# Substitutions in a nanobody against UPF0728 protein v1g117062

The surface covered by this nanobody takes in several strands, a loop running into a helix, and a second loop from further along the chain, with a mix of aromatic, polar and charged side chains. It belongs to UPF0728 protein v1g117062 from Anthozoa, and the sequence used may be just one domain. Binding was never measured, so every structure and outcome here is a computed prediction.

Target sequence: MVKHKVTVMFGPYVSCGILQYKTARLEGLQELLLSDGHSVEFEKTEDRDDVELVVHGEIVFRCKIQDLQYGGDGKLDPTCHRALEAVQKAY

Starting nanobody: QVQLQESGGGLVQPGGSLRLSCAASGSSFSKLDLGWYRQAPGKQRELVAHIATLGFPEYADSVKGRFTISRDNAKNTVYLQMNSLKPEDTAVYYCTADDERYDEEYWGQGTQVTVSS

This is the structural model for those sequences.
Amino acid sequence: MVKHKVTVMFGPYVSCGILQYKTARLEGLQELLLSDGHSVEFEKTEDRDDVELVVHGEIVFRCKIQDLQYGGDGKLDPTCHRALEAVQKAY
Amino acid sequence: QVQLQESGGGLVQPGGSLRLSCAASGSSFSKLDLGWYRQAPGKQRELVAHIATLGFPEYADSVKGRFTISRDNAKNTVYLQMNSLKPEDTAVYYCTADDERYDEEYWGQGTQVTVSS
């Protein structure tokens, strides 16, 4: 399996009544990617609710941040597994 | 449940610095989004700074380059370093915490910051 530098682009979303850049839903995704040997960087985007994984300048996976579960290591999160598969299939 | 206690406010001259601290008690500090709001007399409360669970900060445009938010998960504490203070920064500053898992929001009682000669 090729190991990648993965950039996670994320937008702000509403939680607890306020629109902000929050990362609680990104923790499991980060842990699952790291556990498979990839490196992870985060970058903000203005696109509300959006999550995009970028490998070699190409978006390989996209979801809404609400599709991701809070915390953990991502092993029980189906969206995290789809993201990992997309990263693994990148050249 | 989370309880928040601010400290570090006071009177300072223009151009001076203050460091606000906010100690959190209760559960799971590392799972909280933390922030500072301020409210000047006769004005609406406004966001000053926010720091996400993974440590990514956000700032109001009026304080960028002068204020720095940070968190120490080992001490259950969030900080606001305020440099180059201006009279316009005079306000009551509130520490906040959000627990997205339970849709819960917590506020401290506030600490007064006064910038005046």
């Amino acid at each position: 399996m090729v190991k990648h530098k993965v950039t996670v682009m994320f937008g702000p979303y509403v939680s607890c009544g306020i629109l902000q850049y929050k990362t609680a839903r990104l923790e499991g995704l980060q842990e699952l990617l790291l556990s498979d040997g990839h490196s992870v960087e985060f970058e903000k985007t203005e696109d509300r609710d959006d999550v995009e994984l970028v490998v070699h300048g190409e978006i390989v996976f996209r979801c809404k941040i609400q599709d991701l579960q809070y915390g953990g290591d991502g092993k029980l999160d189906p969206t995290c597994h789809r993201a990992l598969e997309a990263v693994q299939k990148a050249y | 449940q989370v309880q928040l206690q601010e400290s570090g406010g006071g009177l300072v001259q223009p151009g001076g610095s203050l460091r606000l601290s906010c100690a959190a008690s209760g559960s799971s500090f590392s799972k909280l989004d933390l922030g500072w709001y301020r409210q000047a007399p006769g004005k609406q409360r406004e966001l000053v700074a926010h720091i996400a669970t993974l440590g990514f900060p956000e700032y109001a445009d009026s304080v960028k380059g002068r204020f720095t938010i940070s968190r120490d998960n080992a001490k259950n504490t969030v900080y606001l370093q305020m440099n180059s203070l201006k009279p316009e920064d005079t306000a009551v500053y509130y520490c906040t915490a959000d627990d997205e898992r339970y849709d819960e929001e917590y506020w401290g009682q506030g600490t007064q910051v006064t910038v005046s000669s």

Numbering is sequential along each chain and follows no antibody scheme. Target residues are always labelled as such, and all others are the nanobody's. Each trial was built on the running best and compared with it.

## Trial 1: L54->Q and D98->G

The affinity of the L54->Q, D98->G variant was estimated to be lower than that of the running best, the starting design. In CDR2, L54 had rested against target T23, E27 and F42, with a backbone hydrogen bond to that threonine. Glutamine only grazed target K22, T23 and A24. In CDR3, glycine gave up the salt bridge from D98 to target K22.

The nanobody shifted, and although E100 picked up target K22, K31 lost its salt bridge to target E27. Either substitution could have been responsible.

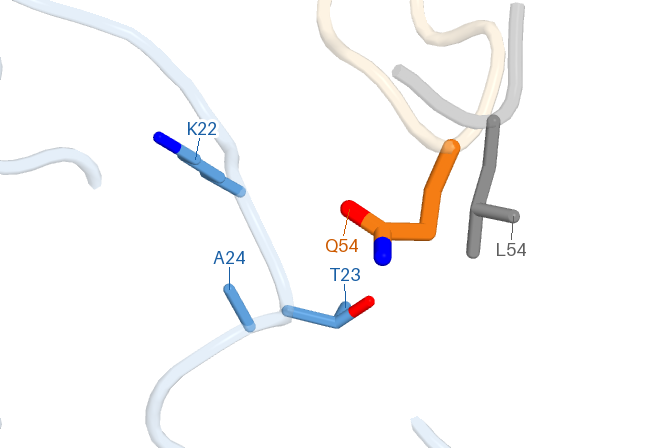
L54->Q near target K22, T23 and A24, with the old binder laid onto the new pose; the old side chain is gray, the new one orange and the target's residues blue. Dashes in these pictures mark polar contacts in a single prediction; the description keeps to bonds found in a majority of the models.

## Trial 2: S30->T

Once S30->T was introduced, the predicted interaction stayed about the same. Serine and threonine at this CDR1 position both only brushed target E27, so the extra methyl group probably had little to act on. Serine was kept.

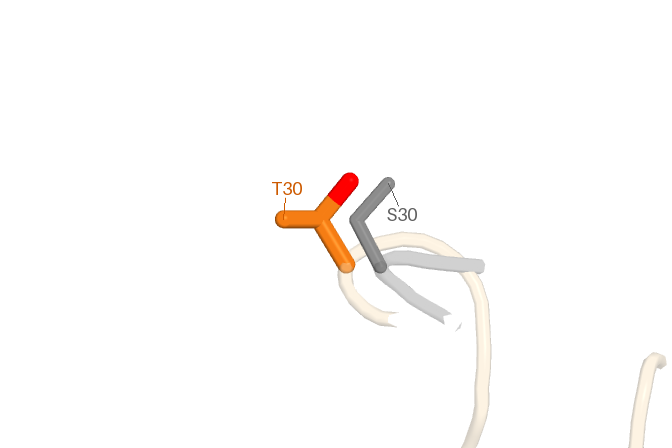
S30->T, with no target residue close enough to be drawn.

## Trial 3: A52->V and F56->P

With A52->V and F56->P made, binding was expected to be far poorer. In CDR2, A52 had sat against target K22 and T23, and F56 against target T23 and F42. The variant could not be placed reliably, leaving no new contacts to read. Valine may have crowded a tight spot, or proline may have distorted the loop.

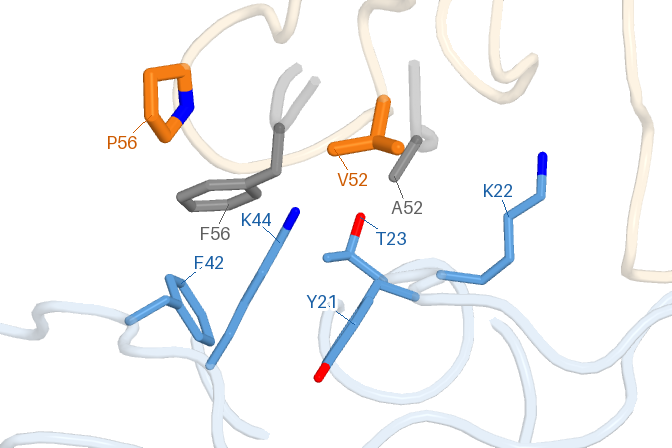
A52->V and F56->P with target Y21, K22, T23, F42 and K44.

## Trial 4: T53->L

The binder bearing T53->L was predicted to engage the target less tightly than the running best. T53, in CDR2, had hydrogen-bonded to target T23 and E27 and to the backbone of target A24, where the loop enters the helix. Leucine lay against target A24 and E27 but made none of those bonds, and L54 lost touch with target E27. Nonpolar contact was apparently a poor trade for the threonine hydroxyl.

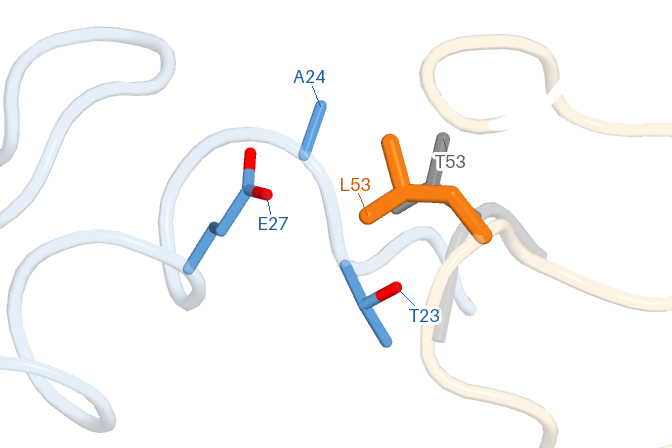
T53->L with target T23, A24 and E27.

## Trial 5: F56->I and R101->K

Next came F56->I with R101->K, and the predicted call was enhanced binding. Isoleucine kept the contact with target T23 and traded target F42 for target F10 and K44. In CDR3, lysine leaned on target Y70 just as arginine had. L54 also reached target L26, while E58 swapped its salt bridge with target K44 for a hydrogen bond to the backbone of target Y21.

The branched side chain may have fitted the strand surface better than a flat ring, but neither substitution was tested alone. Both were carried forward in the new running best.

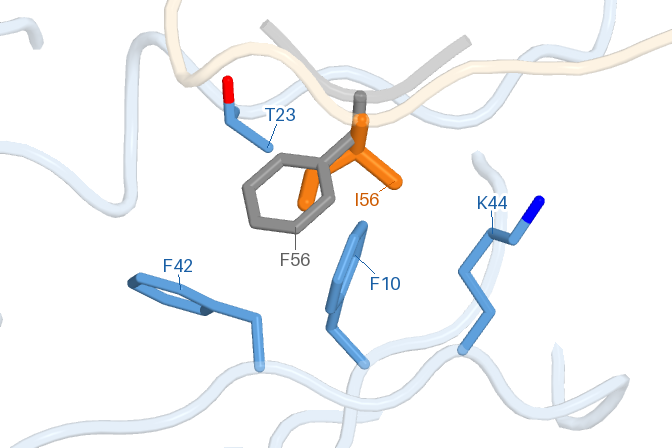
F56->I with target F10, T23, F42 and K44.

## Trial 6: E100->P

Introducing E100->P was predicted to lower binding sharply. In the running best, this CDR3 glutamate had hydrogen-bonded to target Y13 and Y70, touched target S15 and formed a salt bridge with target R25. No dependable placement emerged for the variant. Proline has no polar side chain and also restricts the backbone, and either property could have mattered.

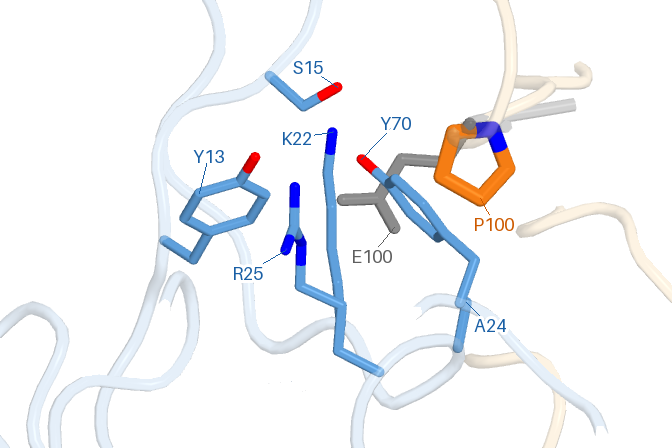
E100->P with target Y13, S15, R25 and Y70.

## Trial 7: E58->D

The E58->D variant's affinity was estimated to be higher than that of the running best. At this CDR2 position, glutamate had contacted target Y21 and hydrogen-bonded to its backbone. Aspartate gave up that bond but stayed against the tyrosine and restored the salt bridge to target K44.

Being one methylene shorter, it plausibly held its polar end at a better distance from the lysine. This variant became the running best.

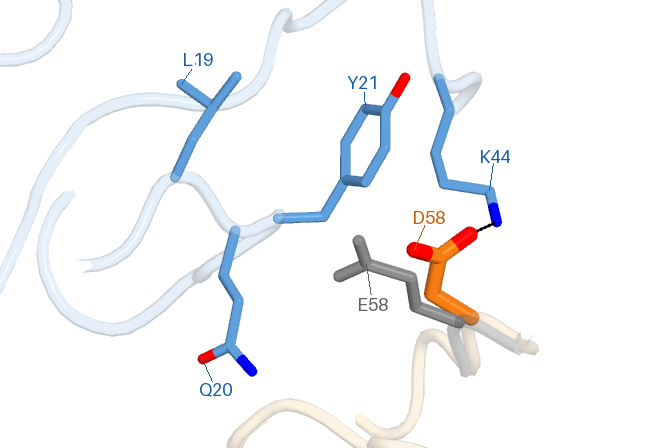
E58->D with target L19, Q20, Y21 and K44.

## Trial 8: H50->D and L54->Q

Once H50->D and L54->Q were introduced, the modelled interaction weakened greatly. H50, in CDR2, had hydrogen-bonded to target Q20, and L54 by now lay among target T23, L26, E27, Q30 and F42. The model found no convincing arrangement for the variant. Glutamine at 54 had also featured in trial 1, which cast suspicion on it, but both times it came with a second substitution.

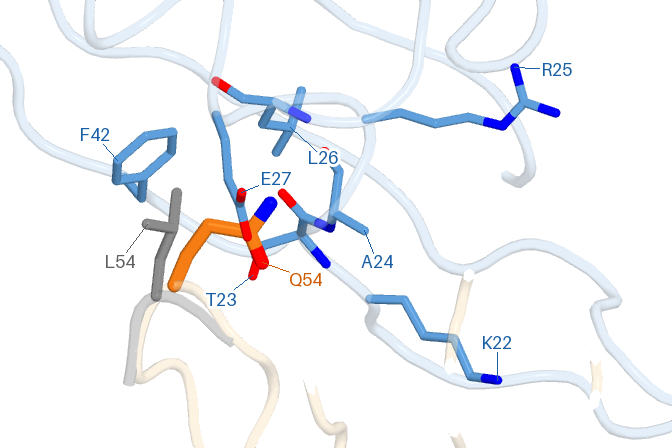
L54->Q with target T23, L26, E27 and F42, the variant laid onto the earlier design's pose.

## Trial 9: E100->I

With E100->I made, binding was expected to be much poorer. The glutamate was now hydrogen-bonding to target Y13, S15 and Y70, a cluster of hydroxyl-bearing residues well suited to a carboxylate. The isoleucine variant had no trustworthy placement. Since isoleucine restricts the backbone far less than proline does, this suggested that the glutamate side chain itself mattered.

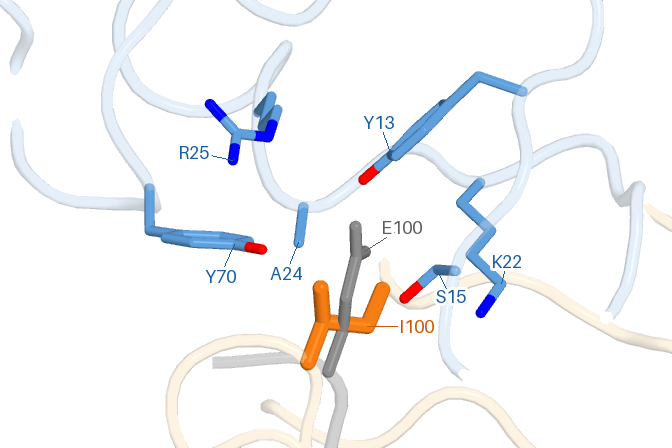
E100->I with target Y13, S15, R25 and Y70.

## Trial 10: E100->Y

The binder bearing E100->Y was predicted to hold the target less tightly than the running best. Tyrosine lay against target A24 and Y70 and made none of the glutamate's hydrogen bonds. H50 also lost its bond to target Q20, and K101 left target Y70. The ring may have offered some compensation, as the drop was milder than with isoleucine or proline.

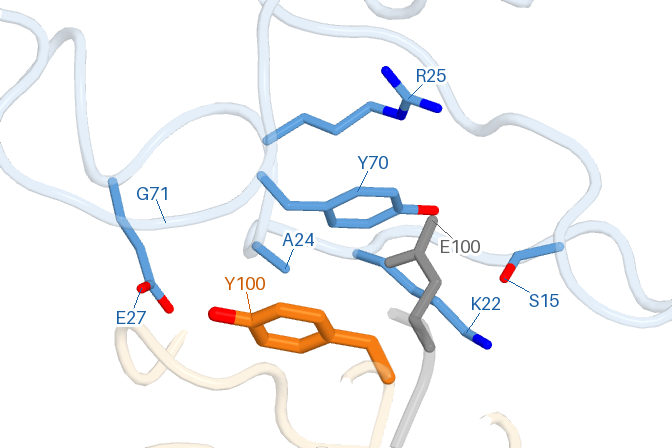
E100->Y with target S15, A24, R25 and Y70.

## Trial 11: I56->F and E100->D

For I56->F with E100->D, the predicted call was greatly reduced binding. The restored phenylalanine touched only target T23 and F42, whereas isoleucine had also reached target F10 and K44. L54 lost target L26, and D58 lost target Y21.

Aspartate at 100 still hydrogen-bonded to target Y13, S15 and Y70, and D33 gained a salt bridge to target K22. The thinner CDR2 contact may explain the drop, but a cost from shortening the acid could not be excluded.

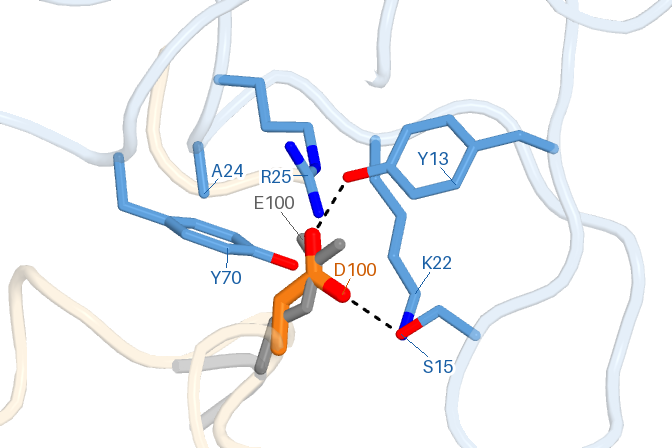
E100->D with target Y13, S15, K22 and Y70.

## Trial 12: D58->L

Introducing D58->L was predicted to lower binding substantially. Leucine touched target F10, Y21, T23 and K44, but could not replace aspartate's salt bridge to the lysine. The nanobody moved, forming new polar contacts through D33 and Y37 while breaking those from K31 to target E27 and from H50 to target Q20. A hydrophobic side chain here seemed to gain local contact at the expense of the wider fit.

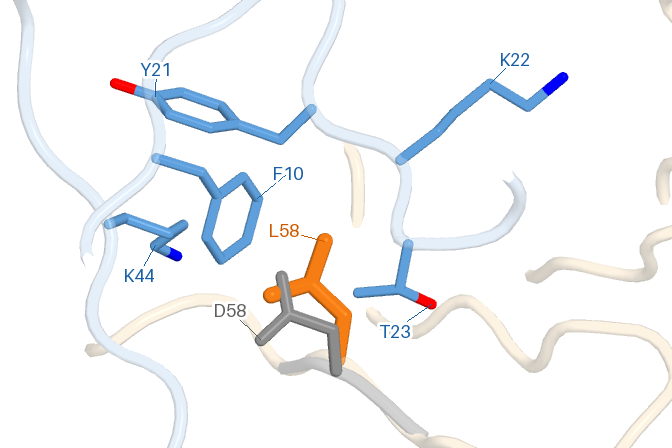
D58->L with target F10, Y21, T23 and K44, the old binder laid onto the new pose.

## Trial 13: T53->I and D58->F

The affinity of the T53->I, D58->F variant was estimated to be far below that of the running best. It lacked both the hydroxyl that had bonded at the start of the target helix and the carboxylate that had paired with target K44. Its position on the target was too uncertain to interpret. Leucine had already been costly at each site, so both substitutions may have contributed.

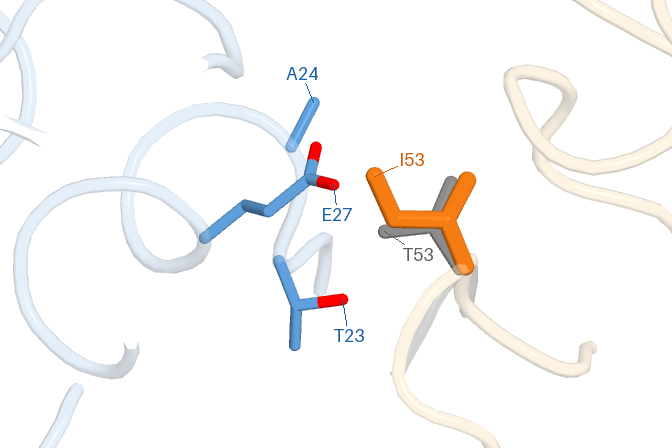
T53->I with target T23, A24 and E27.

## Trial 14: E100->T

Once E100->T was introduced, the computed interaction weakened markedly. Threonine touched target S15, K22 and Y70 and made a backbone hydrogen bond to the last of these, while D103 gained contact with target C16. However, the glutamate's bonds to target Y13 and S15 were gone. A short, neutral hydroxyl apparently could not span the cluster as the carboxylate had.

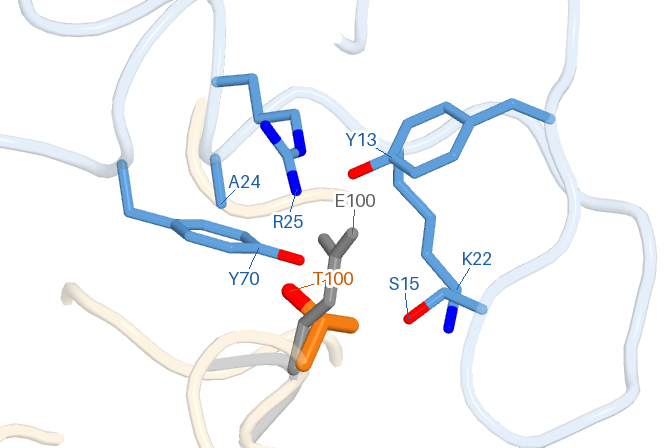
E100->T with target Y13, S15, K22 and Y70.

## Trial 15: K31->Y and L54->V

With K31->Y and L54->V made, binding was expected to be far poorer. In CDR1, tyrosine lost the lysine's salt bridge to target E27 and lay against target G71. Valine kept most of leucine's neighbours but also left target E27, and its backbone hydrogen bond moved from target T23 to target Q30. H50 came away from target Q20 as well. The loosened hold on the helix was a plausible cause, though it could not be assigned to one substitution.

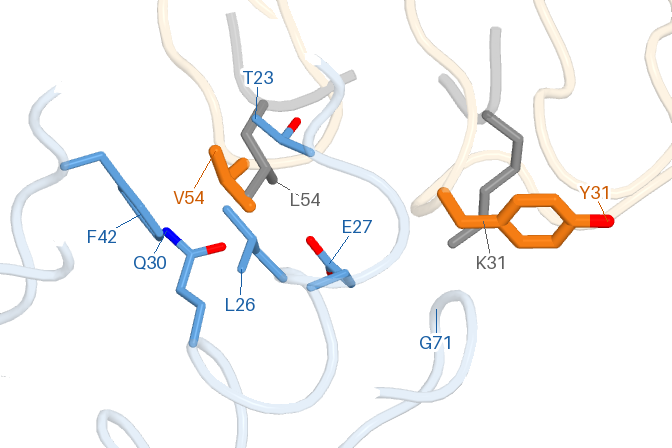
K31->Y and L54->V with target T23, L26, E27, Q30, F42 and G71.

## Trial 16: L54->H

The binder bearing L54->H was predicted to engage the target far less tightly than the running best. Histidine added hydrogen bonds to target T23 and Q30 but lost leucine's contact with target L26. Next door, T53 lost its backbone bond to target T23 and its bond to target E27. The polar ring seemed to suit this partly hydrophobic patch poorly and to disturb its neighbour's bonding.

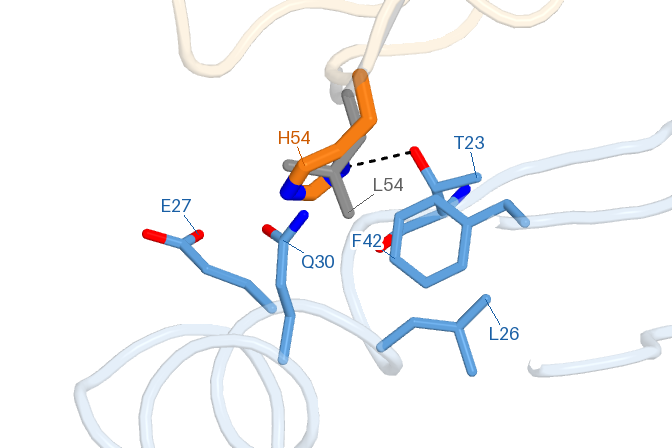
L54->H with target T23, L26, E27, Q30 and F42.

## Trial 17: T53->I

T53->I was then tried alone, and the predicted call was greatly reduced binding. Isoleucine sat against target T23 and A24 with none of threonine's hydrogen bonds. It shares threonine's branching next to the backbone, so that shape was not enough. As with leucine, the missing hydroxyl was the likely problem, although the contacts did not explain why isoleucine cost more.

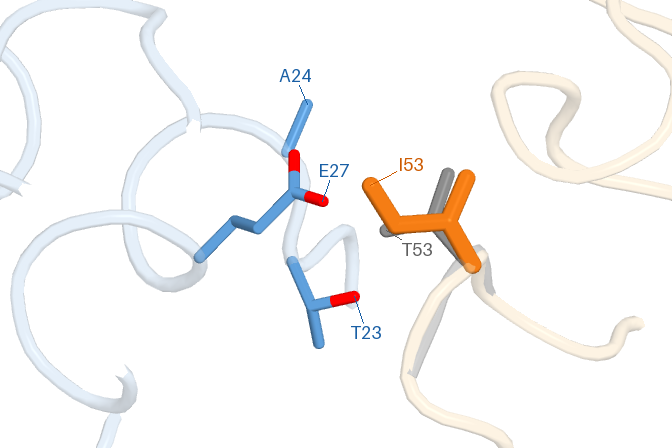
T53->I with target T23, A24 and E27.

## Trial 18: D58->S

Introducing D58->S was predicted to leave binding roughly intact. Serine replaced the salt bridge to target K44 with a hydrogen bond and lost contact with target Y21, while H50 lost its bond to target Q20. A short polar partner for the lysine therefore seemed sufficient, even without a charge. Aspartate was kept.

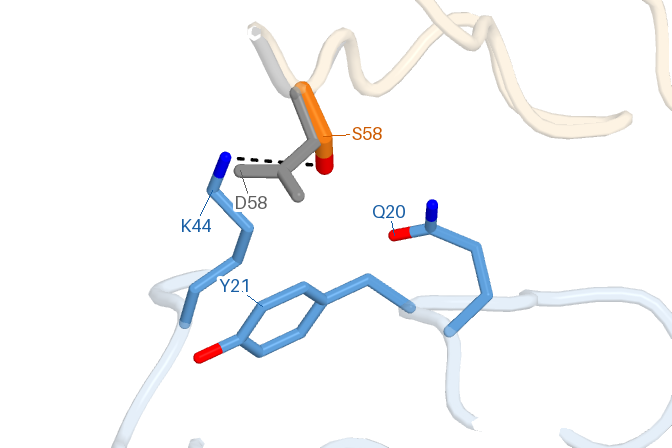
D58->S with target Q20, Y21 and K44.

## The final design

The overall best was the design from trial 7, carrying F56->I, E58->D and R101->K. Its predicted binding was far better than that of the starting nanobody, and the modelled interface was of moderate confidence.

Final nanobody: QVQLQESGGGLVQPGGSLRLSCAASGSSFSKLDLGWYRQAPGKQRELVAHIATLGIPDYADSVKGRFTISRDNAKNTVYLQMNSLKPEDTAVYYCTADDEKYDEEYWGQGTQVTVSS

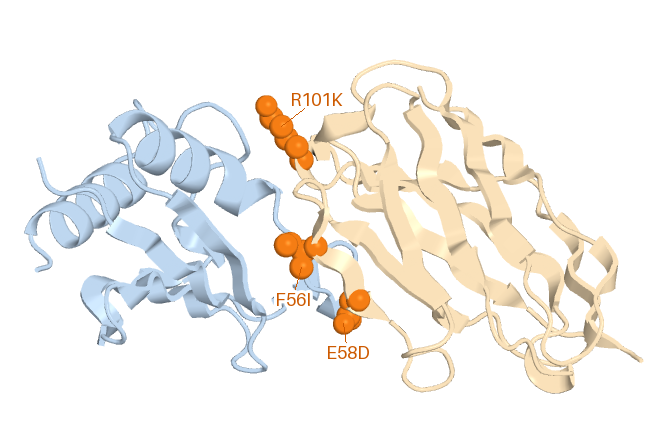
The whole final complex, with the target pale blue, the binder pale orange and the side chains that differ from the start as orange spheres.

## What this target wants from a binder

The predictions favored a close-fitting CDR2, with threonine at 53 to hydrogen-bond around target T23, A24 and E27, and leucine at 54 to lie against target L26 and F42. Position 58 did best with a short polar partner for target K44, either aspartate or serine. Isoleucine at 56, reaching target F10, also looked favorable, though it arrived together with lysine at 101 and its share was never isolated.

In CDR3, the predictions favored glutamate at 100, facing target Y13, S15 and Y70. Aspartate kept those bonds but was never tested alone. K31 and D98 supplied salt bridges to target E27 and K22, and A52 and H50 made supporting contacts, but these four were changed only in pairs, so their individual importance remained uncertain.

The changes to avoid, on these predictions, were hydrophobic side chains at 53, 58 or 100, threonine at 100 and histidine at 54. Extra contacts did not help when they came at the cost of well-placed polar interactions.